Design review: a nanobody against a Dabb family protein from Oscillospiraceae

The target is a Dabb family protein from Oscillospiraceae, and the stretch used here may be one domain of it. The family name refers to a dimeric alpha/beta barrel fold.

Target sequence: MIRHIVMWKLTDEAKNSNLQGFVADLQSKFKALIGLVDGLMEIELGLTYEASDYPLVLCCKFTSKEALEGYQVHPAHLAIKDCIKKNTSARIAADYEA

The site is mostly helical: Lys65, Glu66, Glu69, Gly70, Gln72, Val73, His77, Leu78, Lys81, Asp82 and Lys85, with Arg91 on a neighboring strand. It mixes acids, lysines and a small greasy patch around Val73. The binder is a nanobody, numbered sequentially along its chain.

Starting binder: QVQLVESGGGLVQTGDSLRLSCAASGRIDSGYAMGWFRQAPGKERELVAAIFLSTGRAYYADFAKGRFTISRDNAKNMLYLRMSSLKPEDTAVYYCAAARESSGSFSADDIEYWGQGTQVTVSS

Folding the sequences together gives this model.
């Protein structure tokens, strides 16, 4: 099993506009990848409940490294990434076996 | 600094085969994925195929499955795309591309190095 954790900084525009609507929309889009992306078992997006430099957090569980590689090239994931890129200014990530 | 240079494009007929080549003039280590994108007139660049250098695994767009094969020669620092059963809708400029796996996706926006492109034209 592979755990894929991503955290983003948000732009000032994203924080100061309809942030809750933005996050709810992304949560729905990421959840829809279950059953569409082979080997994607779990996916959750959330905001930190306390202030953070990286308040937008994605947590994924994949059956294998092959599944994670497929996700990285999957058109449905790439479409979501365009939206995230417009509203974020930095990204950090960790991948580990669990 | 890495430069990617494509070759092997040209004018062919429906049903023909072509092999595209991409020479890299710098270090691309195993932390990269490499691949091919194509762009038809009036359309956005789209992924054709990718290979993850850490694992050697290849992935293909639906239109390429069964017809195209991506491969890598590490010793020569070359990337190839063998295209068979070509159709007029395969007409496009084909670009060699490289991005770090750590970028999280192999999308056009995450590409670190682009080649200049090579034209493939498939006549009916």
């Amino acid at each position: 099993m592979i755990r894929h954790i991503v955290m983003w900084k948000l732009t000032d525009e994203a924080k100061n506009s309809n942030l809750q609507g933005f996050v709810a929309d992304l949560q729905s889009k990421f959840k829809a990848l279950i059953g569409l992306v082979d080997g994607l078992m779990e996916i959750e997006l959330g905001l930190t409940y306390e202030a953070s430099d990286y308040p937008l957090v994605l947590c994924c569980k994949f059956t294998s490294k092959e599944a994670l590689e497929g996700y990285q090239v999957h058109p449905a994931h790439l479409a979501i990434k365009d939206c995230i890129k417009k509203n974020t200014s930095a990204r950090i990530a960790a991948d580990y076996e669990a | 600094q890495v430069q990617l240079v494509e070759s092997g494009g040209g004018l062919v007929q429906t049903g023909d085969s072509l092999r595209l080549s991409c020479a890299a003039s710098g270090r691309i280590d195993s932390g990269y994925a490499m691949g091919w994108f194509r762009q038809a007139p009036g359309k956005e660049r789209e992924l054709v195929a990718a290979i993850f250098l850490s694992t050697g695994r290849a992935y293909y767009a639906d239109f390429a499955k069964g017809r195209f094969t991506i491969s890598r020669d590490n010793a020569k620092n070359m990337l190839y795309l063998r295209m068979s059963s070509l159709k007029p809708e395969d007409t496009a400029v084909y670009y060699c591309a490289a991005a770090r796996e750590s970028s999280g996706s192999f999308s056009a926006d995450d590409i670190e190095y682009w080649g200049q492109g090579t034209q493939v034209t498939v006549s009916s």

In the starting model, the binder's CDR2 lay against the target's Glu66, Glu69 and Val73, while its CDR3 reached Gln72, the lysines and Arg91. Structures and outcomes alike were computed by a prediction model; nothing here was measured in an assay.

The first step made two swaps in CDR2, F52Y and Y59L. Together they appeared to impair predicted binding badly. Phe52 had packed on the target's Glu69, Gln72 and Val73; Tyr59 had hydrogen-bonded to Glu69 and to the backbone of Glu66, and packed on Glu69, Gly70 and Val73. The new contacts could not be placed reliably. Leucine cannot form side-chain hydrogen bonds, which may be part of the cost. The start remained the current lead.

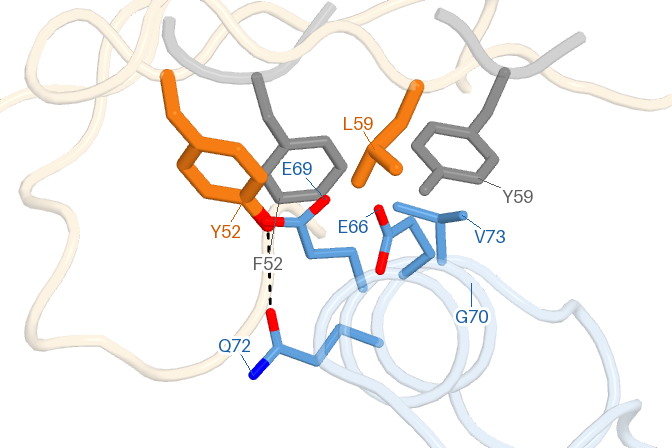
Close-up of Y59L and F52Y, with the old side chains gray, the new ones orange and the target's Glu66, Glu69, Gly70, Gln72 and Val73 blue. In every panel, a dashed line is a polar contact in that particular model; the discussion ignores those that don't recur across predictions.

The next step paired F52Y with G104H in CDR3. The predicted effect on the binder's hold was much looser. Gly104 had only grazed the target's Gln72, His77, Lys81 and Arg91, whereas Phe52 had made real packing contacts. Neither replacement settled into a dependable position. Tyrosine adds a polar hydroxyl to a side chain that had packed partly on greasy Val73, a possible drawback, but the pair cannot be separated. The lead was unchanged.

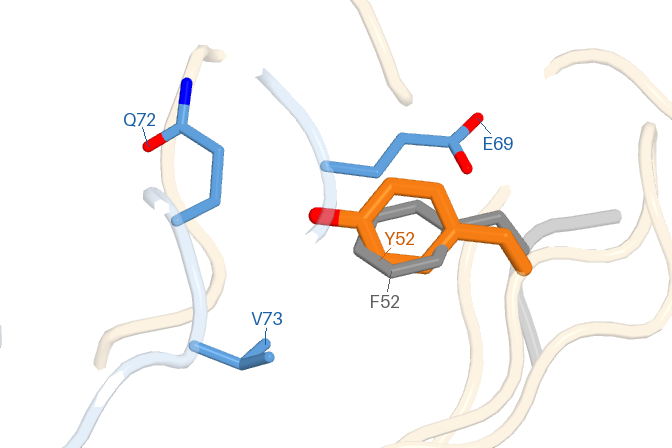
Close-up of F52Y near the target's Glu69, Gln72 and Val73.

F52L and R57K followed, both in CDR2. Predicted affinity stood far below that of the current lead. Arg57 had packed on the target's Glu66 and formed a salt bridge with Glu69; lysine keeps the positive charge, but its new contacts were uncertain, as were those of Leu52. Leucine lacks the aromatic ring that Phe52 had laid on Glu69, Gln72 and Val73, which may have weakened that packing. Neither swap was kept.

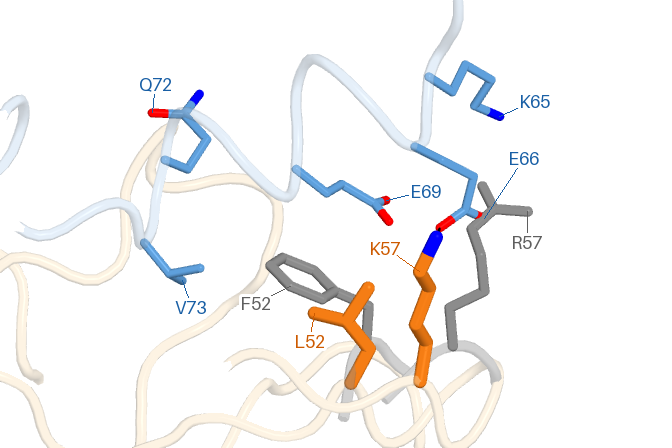
Close-up of F52L and R57K, with the target's Lys65, Glu66, Glu69, Gln72 and Val73.

Step four changed three CDR3 residues: S102K, S107T and D110E. The trio likely made a looser binder than the lead, by the model's estimate. Ser102 had made a backbone hydrogen bond to the target's Arg91, Ser107 had packed on Leu78, and Asp110 had bridged Lys81 and Lys85. No replacement had a trustworthy placement. Lys102 puts a positive charge near Arg91, a plausible source of repulsion. The lead stayed as it was.

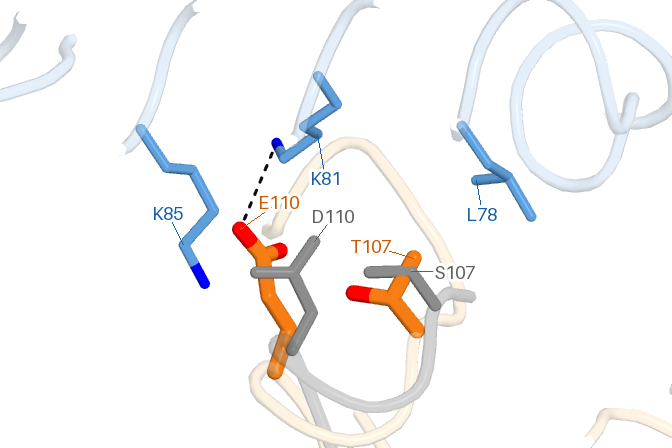
Close-up of D110E and S107T, with the target's Leu78, Lys81 and Lys85.

Step five combined Y59F with S103Y and G104I. It left a much weaker binder in prediction. Phe59 keeps the ring of Tyr59 but not its hydroxyl, so it cannot hydrogen-bond to Glu69 or the Glu66 backbone; that loss may have mattered. Ser103 had made a backbone hydrogen bond to Lys81, and Gly104 had touched the target only lightly. How the three newcomers sat was unclear, and all were dropped.

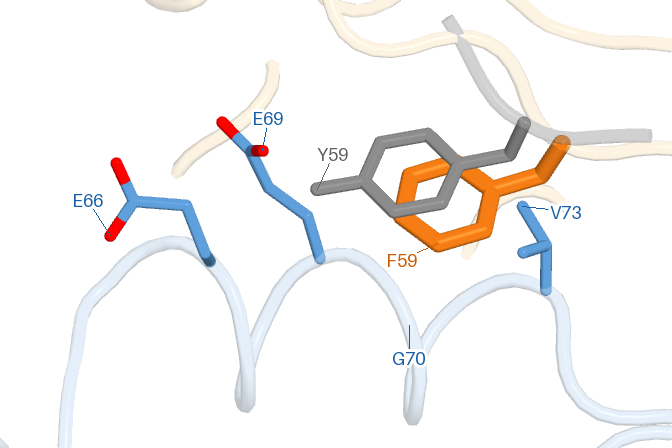
Close-up of Y59F, with the target's Glu66, Glu69, Gly70 and Val73.

Then came A33F in CDR1 with E101S in CDR3. This pair appeared to impair predicted binding severely. Ala33 had no lasting target contact, while the binder's Glu101 sat near the target's Glu69, acid facing acid. Serine removes that clash of charge, so the result is not explained there. The bulk of Phe33 may have disturbed the neighboring loops, but the model gave no firm view of either new side chain. The lead held.

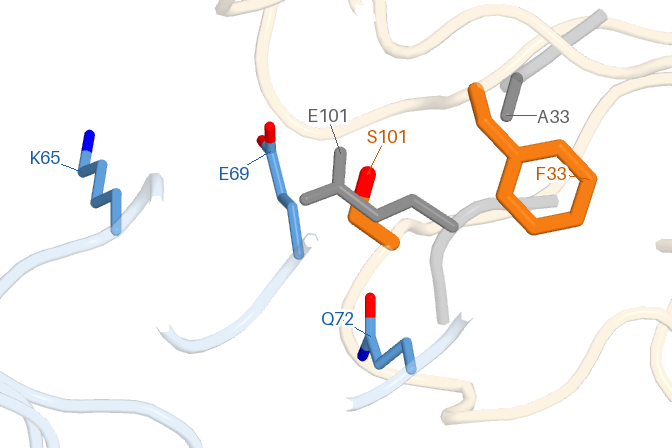
Close-up of E101S and A33F, with the target's Lys65, Glu69 and Gln72.

The following step swapped T55S, E101R and S107Q. The predicted effect on the hold was looser. Ser55 kept the hydrogen bond to the target's Glu69 but lost Thr55's packing on Lys65 and Glu69, perhaps because serine lacks threonine's methyl group. Arg101 gained a salt bridge with Asp95 and a backbone hydrogen bond to Gln72, and Gln107 still packed on Leu78. Elsewhere, Phe52 lost Gln72 and Asp109 lost its backbone bond to Lys85. The swaps were set aside.

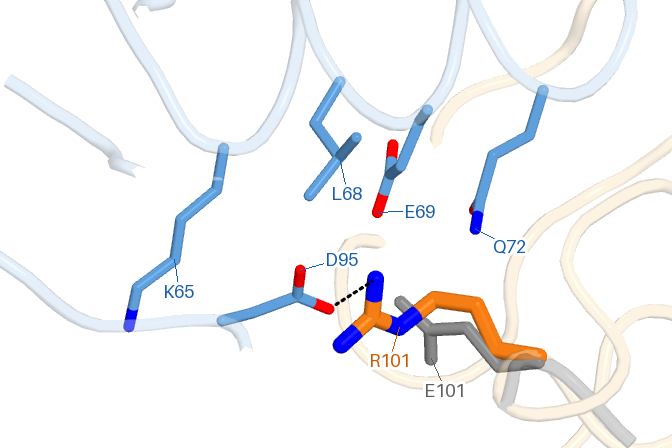
Close-up of E101R, with the target's Lys65, Leu68, Glu69, Gln72 and Asp95.

Y59H and S107G were tried next. Predicted affinity stood above that of the current lead. His59 gave up the bond to the Glu66 backbone and the packing on Gly70, but kept its hydrogen bond to Glu69 and packing on Glu69 and Val73. Gly107 merely brushed Leu78. Arg57 now packed on Glu69 too, and Glu101 no longer crowded that acid, although Asp110 lost its bridge to Lys81 and Asp109 its bond to Lys85. Histidine's smaller polar ring may suit this spot, though the swaps were not tested apart. Both became part of the new lead.

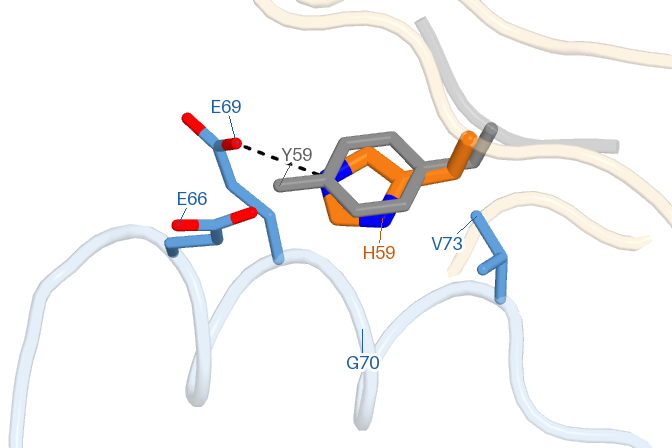
Close-up of Y59H, with the target's Glu66, Glu69, Gly70 and Val73.

On that lead, the next step made S54L, R57A and S105D. It likely made a looser binder, on the model's evidence. Leu54 touched Lys65 as lightly as Ser54 had. Ala57 lost the salt bridge with Glu69, though Thr55 gained packing on Glu66 and Glu69. Asp105 won a salt bridge with Lys81 and a hydrogen bond to His77, but Glu101 again sat near Glu69, and contacts from Phe52 to Gln72, Ser102 to Arg91 and Asp110 to Lys85 disappeared. Those losses may have outweighed the new bridge. The lead did not change.

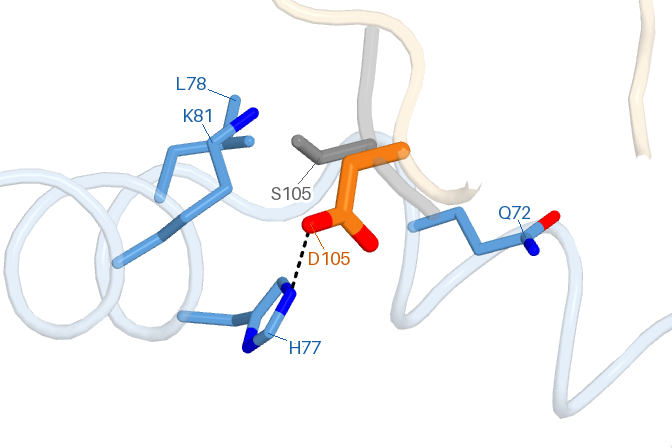
Close-up of S105D, with the target's Gln72, His77, Leu78 and Lys81.

A50H and G104Y were the next pair. They left a far weaker binder, as modelled. Ala50 had lightly touched Val73, and Gly104 had skimmed Gln72, His77, Lys81 and Arg91. Both swaps replace a very small residue with a much larger one, and crowding is a reasonable suspicion, but the new side chains were not resolved with any certainty. The lead carried on without them.

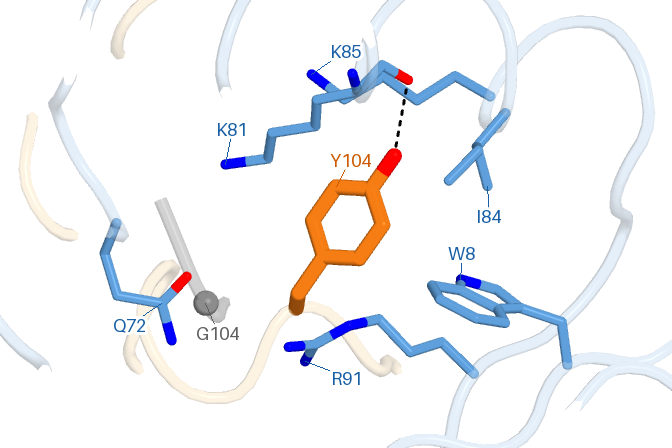
Close-up of G104Y, with the target's Trp8, Gln72, Lys81, Ile84, Lys85 and Arg91.

S103P and S105D came together in CDR3. They appeared to impair predicted binding. Pro103 exchanged the backbone bond to Lys81 for one to Arg91 and packed on Ala93; Asp105 again bridged Lys81. Ser54, Ser102 and Gly104 gained hydrogen bonds to Lys65, Asp95 and Gln72. Against this, Phe52 lost Gln72, Ser102 lost Arg91 and Asp110 lost Lys85. The contacts alone do not settle why the balance was unfavorable. Neither swap stayed.

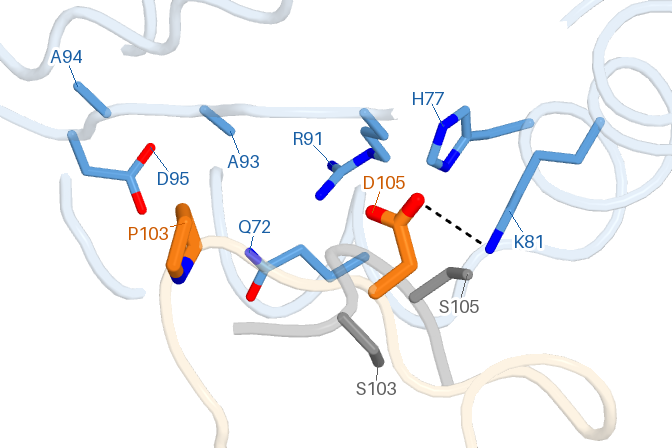
Close-up of S105D and S103P, with the target's Gln72, His77, Lys81, Arg91, Ala93, Ala94 and Asp95.

Next, S54L was paired with S105D, leaving Arg57 in place. The predicted hold was much looser. Leu54 had no lasting contact, while Asp105 and Asp110 both bridged Lys81. Phe52 again lost Gln72, Ser102 lost Arg91, and Glu101 returned to the neighborhood of Glu69, where like charges may repel. Compared with the earlier trio that also carried R57A, this was the worse result, so alanine at 57 seemed to soften the damage in that setting. The lead was retained.

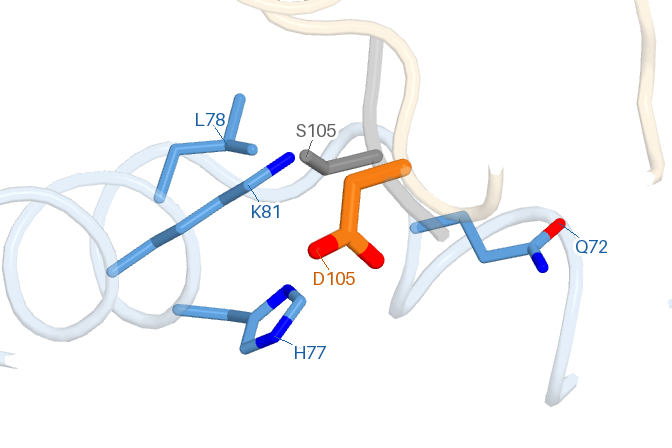
Close-up of S105D, with the target's Gln72, His77, Leu78 and Lys81.

S54L and R57A then returned with E101H. Predicted affinity stood above that of the current lead. Leu54 grazed Glu69, and Ala57 gave up Arg57's salt bridge there. Thr55 gained packing on Glu66 and Glu69, as it had when R57A was tried before, perhaps because the small alanine leaves it room. His101 made a backbone hydrogen bond to Gln72, and Phe106 packed on Val73; His59 lost Val73 and Asp110 lost Lys85. All three swaps entered the new lead.

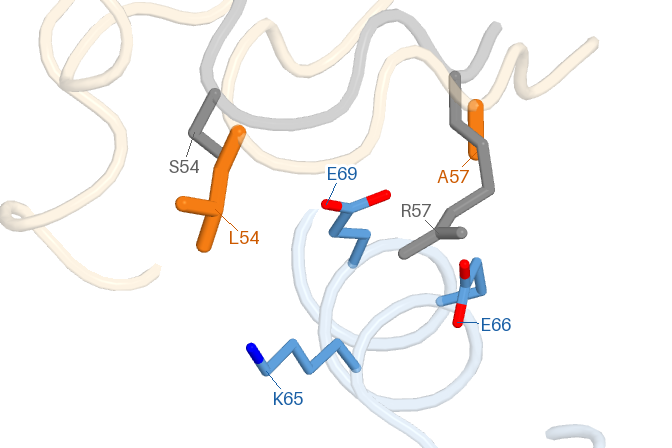
Close-up of R57A and S54L, with the target's Lys65, Glu66 and Glu69.

The step after that introduced T55R, G104N and D109Y. It likely made a far looser binder, according to the model. Arg55 kept Thr55's packing and added salt bridges to Glu66 and Glu69, Asn104 packed on His4, and Tyr109 removed an acid from beside Asp82. Only Ser102's backbone bond to Arg91 was lost, so the listed contacts do not explain so large a drop. The lead stood.

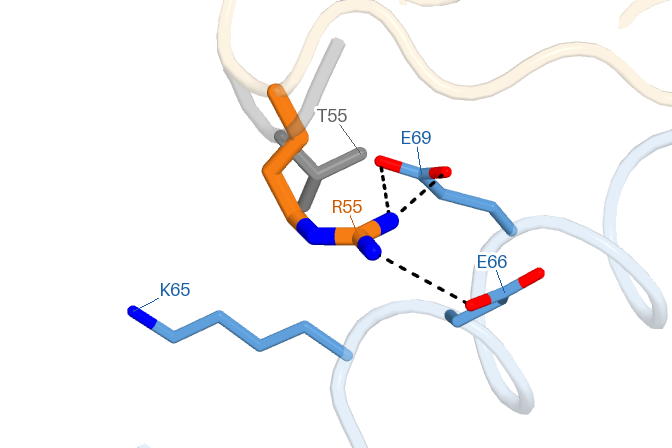
Close-up of T55R, with the target's Lys65, Glu66 and Glu69.

S103Y, G104R and F106I were next. They left a much weaker binder in the prediction. Tyr103 moved its backbone bond from Lys81 to Arg91 and packed on Asp95, while Arg104 gained one to Gln72. Ile106 kept its backbone pairing with Gln72 but lost Phe106's packing on Val73, possibly for want of the aromatic ring. Asp109 gained bridges to Lys81 and Lys85, yet Ser102 lost Arg91. None of the three was adopted.

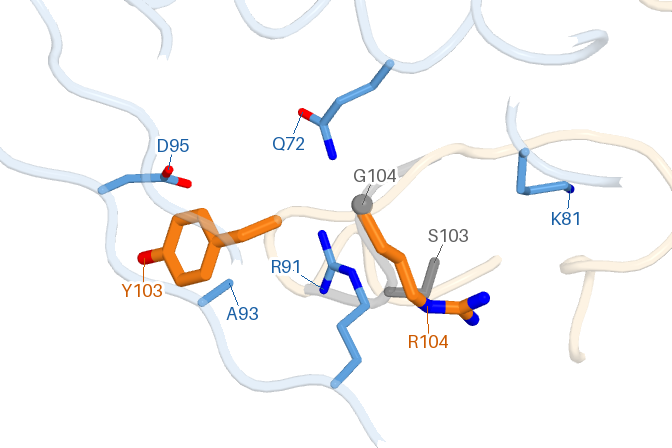
Close-up of G104R and S103Y, with the target's Gln72, Lys81, Arg91, Ala93 and Asp95.

H101Q and G104Q followed. The pair appeared to impair predicted binding. Gln101 lost the backbone bond to Gln72, which Gln104 picked up while packing on Arg91 and Ala93. His59 regained Val73 and Asp109 bridged both lysines, but Ser102 lost Arg91. With gains on several sides, the contacts give no clear reason for the decline. The lead was left intact.

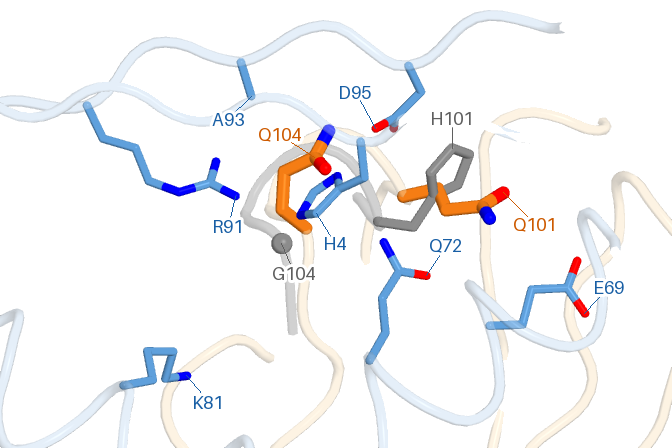
Close-up of G104Q and H101Q, with the target's His4, Glu69, Gln72, Lys81, Arg91, Ala93 and Asp95.

The overall best was therefore the design carrying S54L, R57A, Y59H, E101H and S107G. It was predicted to bind far better than the start, with moderate confidence in its interface.

Final binder: QVQLVESGGGLVQTGDSLRLSCAASGRIDSGYAMGWFRQAPGKERELVAAIFLLTGAAHYADFAKGRFTISRDNAKNMLYLRMSSLKPEDTAVYYCAAARHSSGSFGADDIEYWGQGTQVTVSS

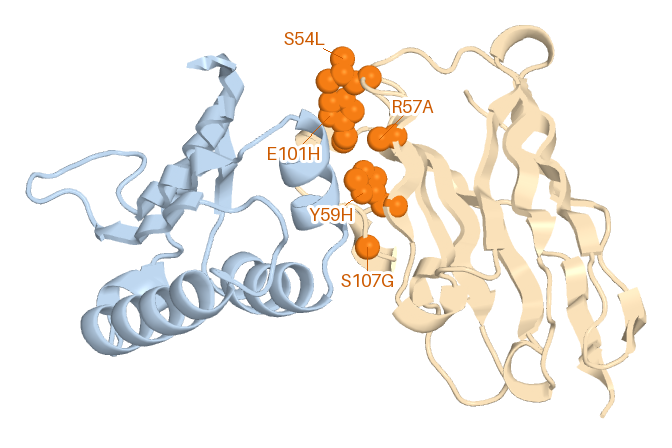
The whole final complex, with the target pale blue, the binder pale orange and the side chains that differ from the start shown as orange spheres.

What this target wants, as far as the predictions favor anything, is a CDR2 that fits closely over Glu66, Glu69 and Val73. They favor keeping Phe52, since both tyrosine and leucine appeared only in losing sets. At 59 they favor a ring that can hydrogen-bond to Glu69: histidine was in a winning pair, while leucine and phenylalanine were in losing ones. Thr55 is best left alone, and a small alanine at 57 looks compatible with its packing, even without a salt bridge.

In CDR3, histidine at 101 is favored over the original acid near Glu69, though only in company with other swaps. Gly104 should stay small, because every larger residue tried there came in a losing set. Ser102, Ser103 and Phe106 are worth preserving for their backbone bonds to Arg91, Lys81 and Gln72, with Phe106 also covering Val73. Avoid aspartate at 105: its bridge to Lys81 never came with a gain. Since nearly every swap was tested in company, these remain leanings rather than rules, and an added charge contact is no guarantee of a better predicted binder.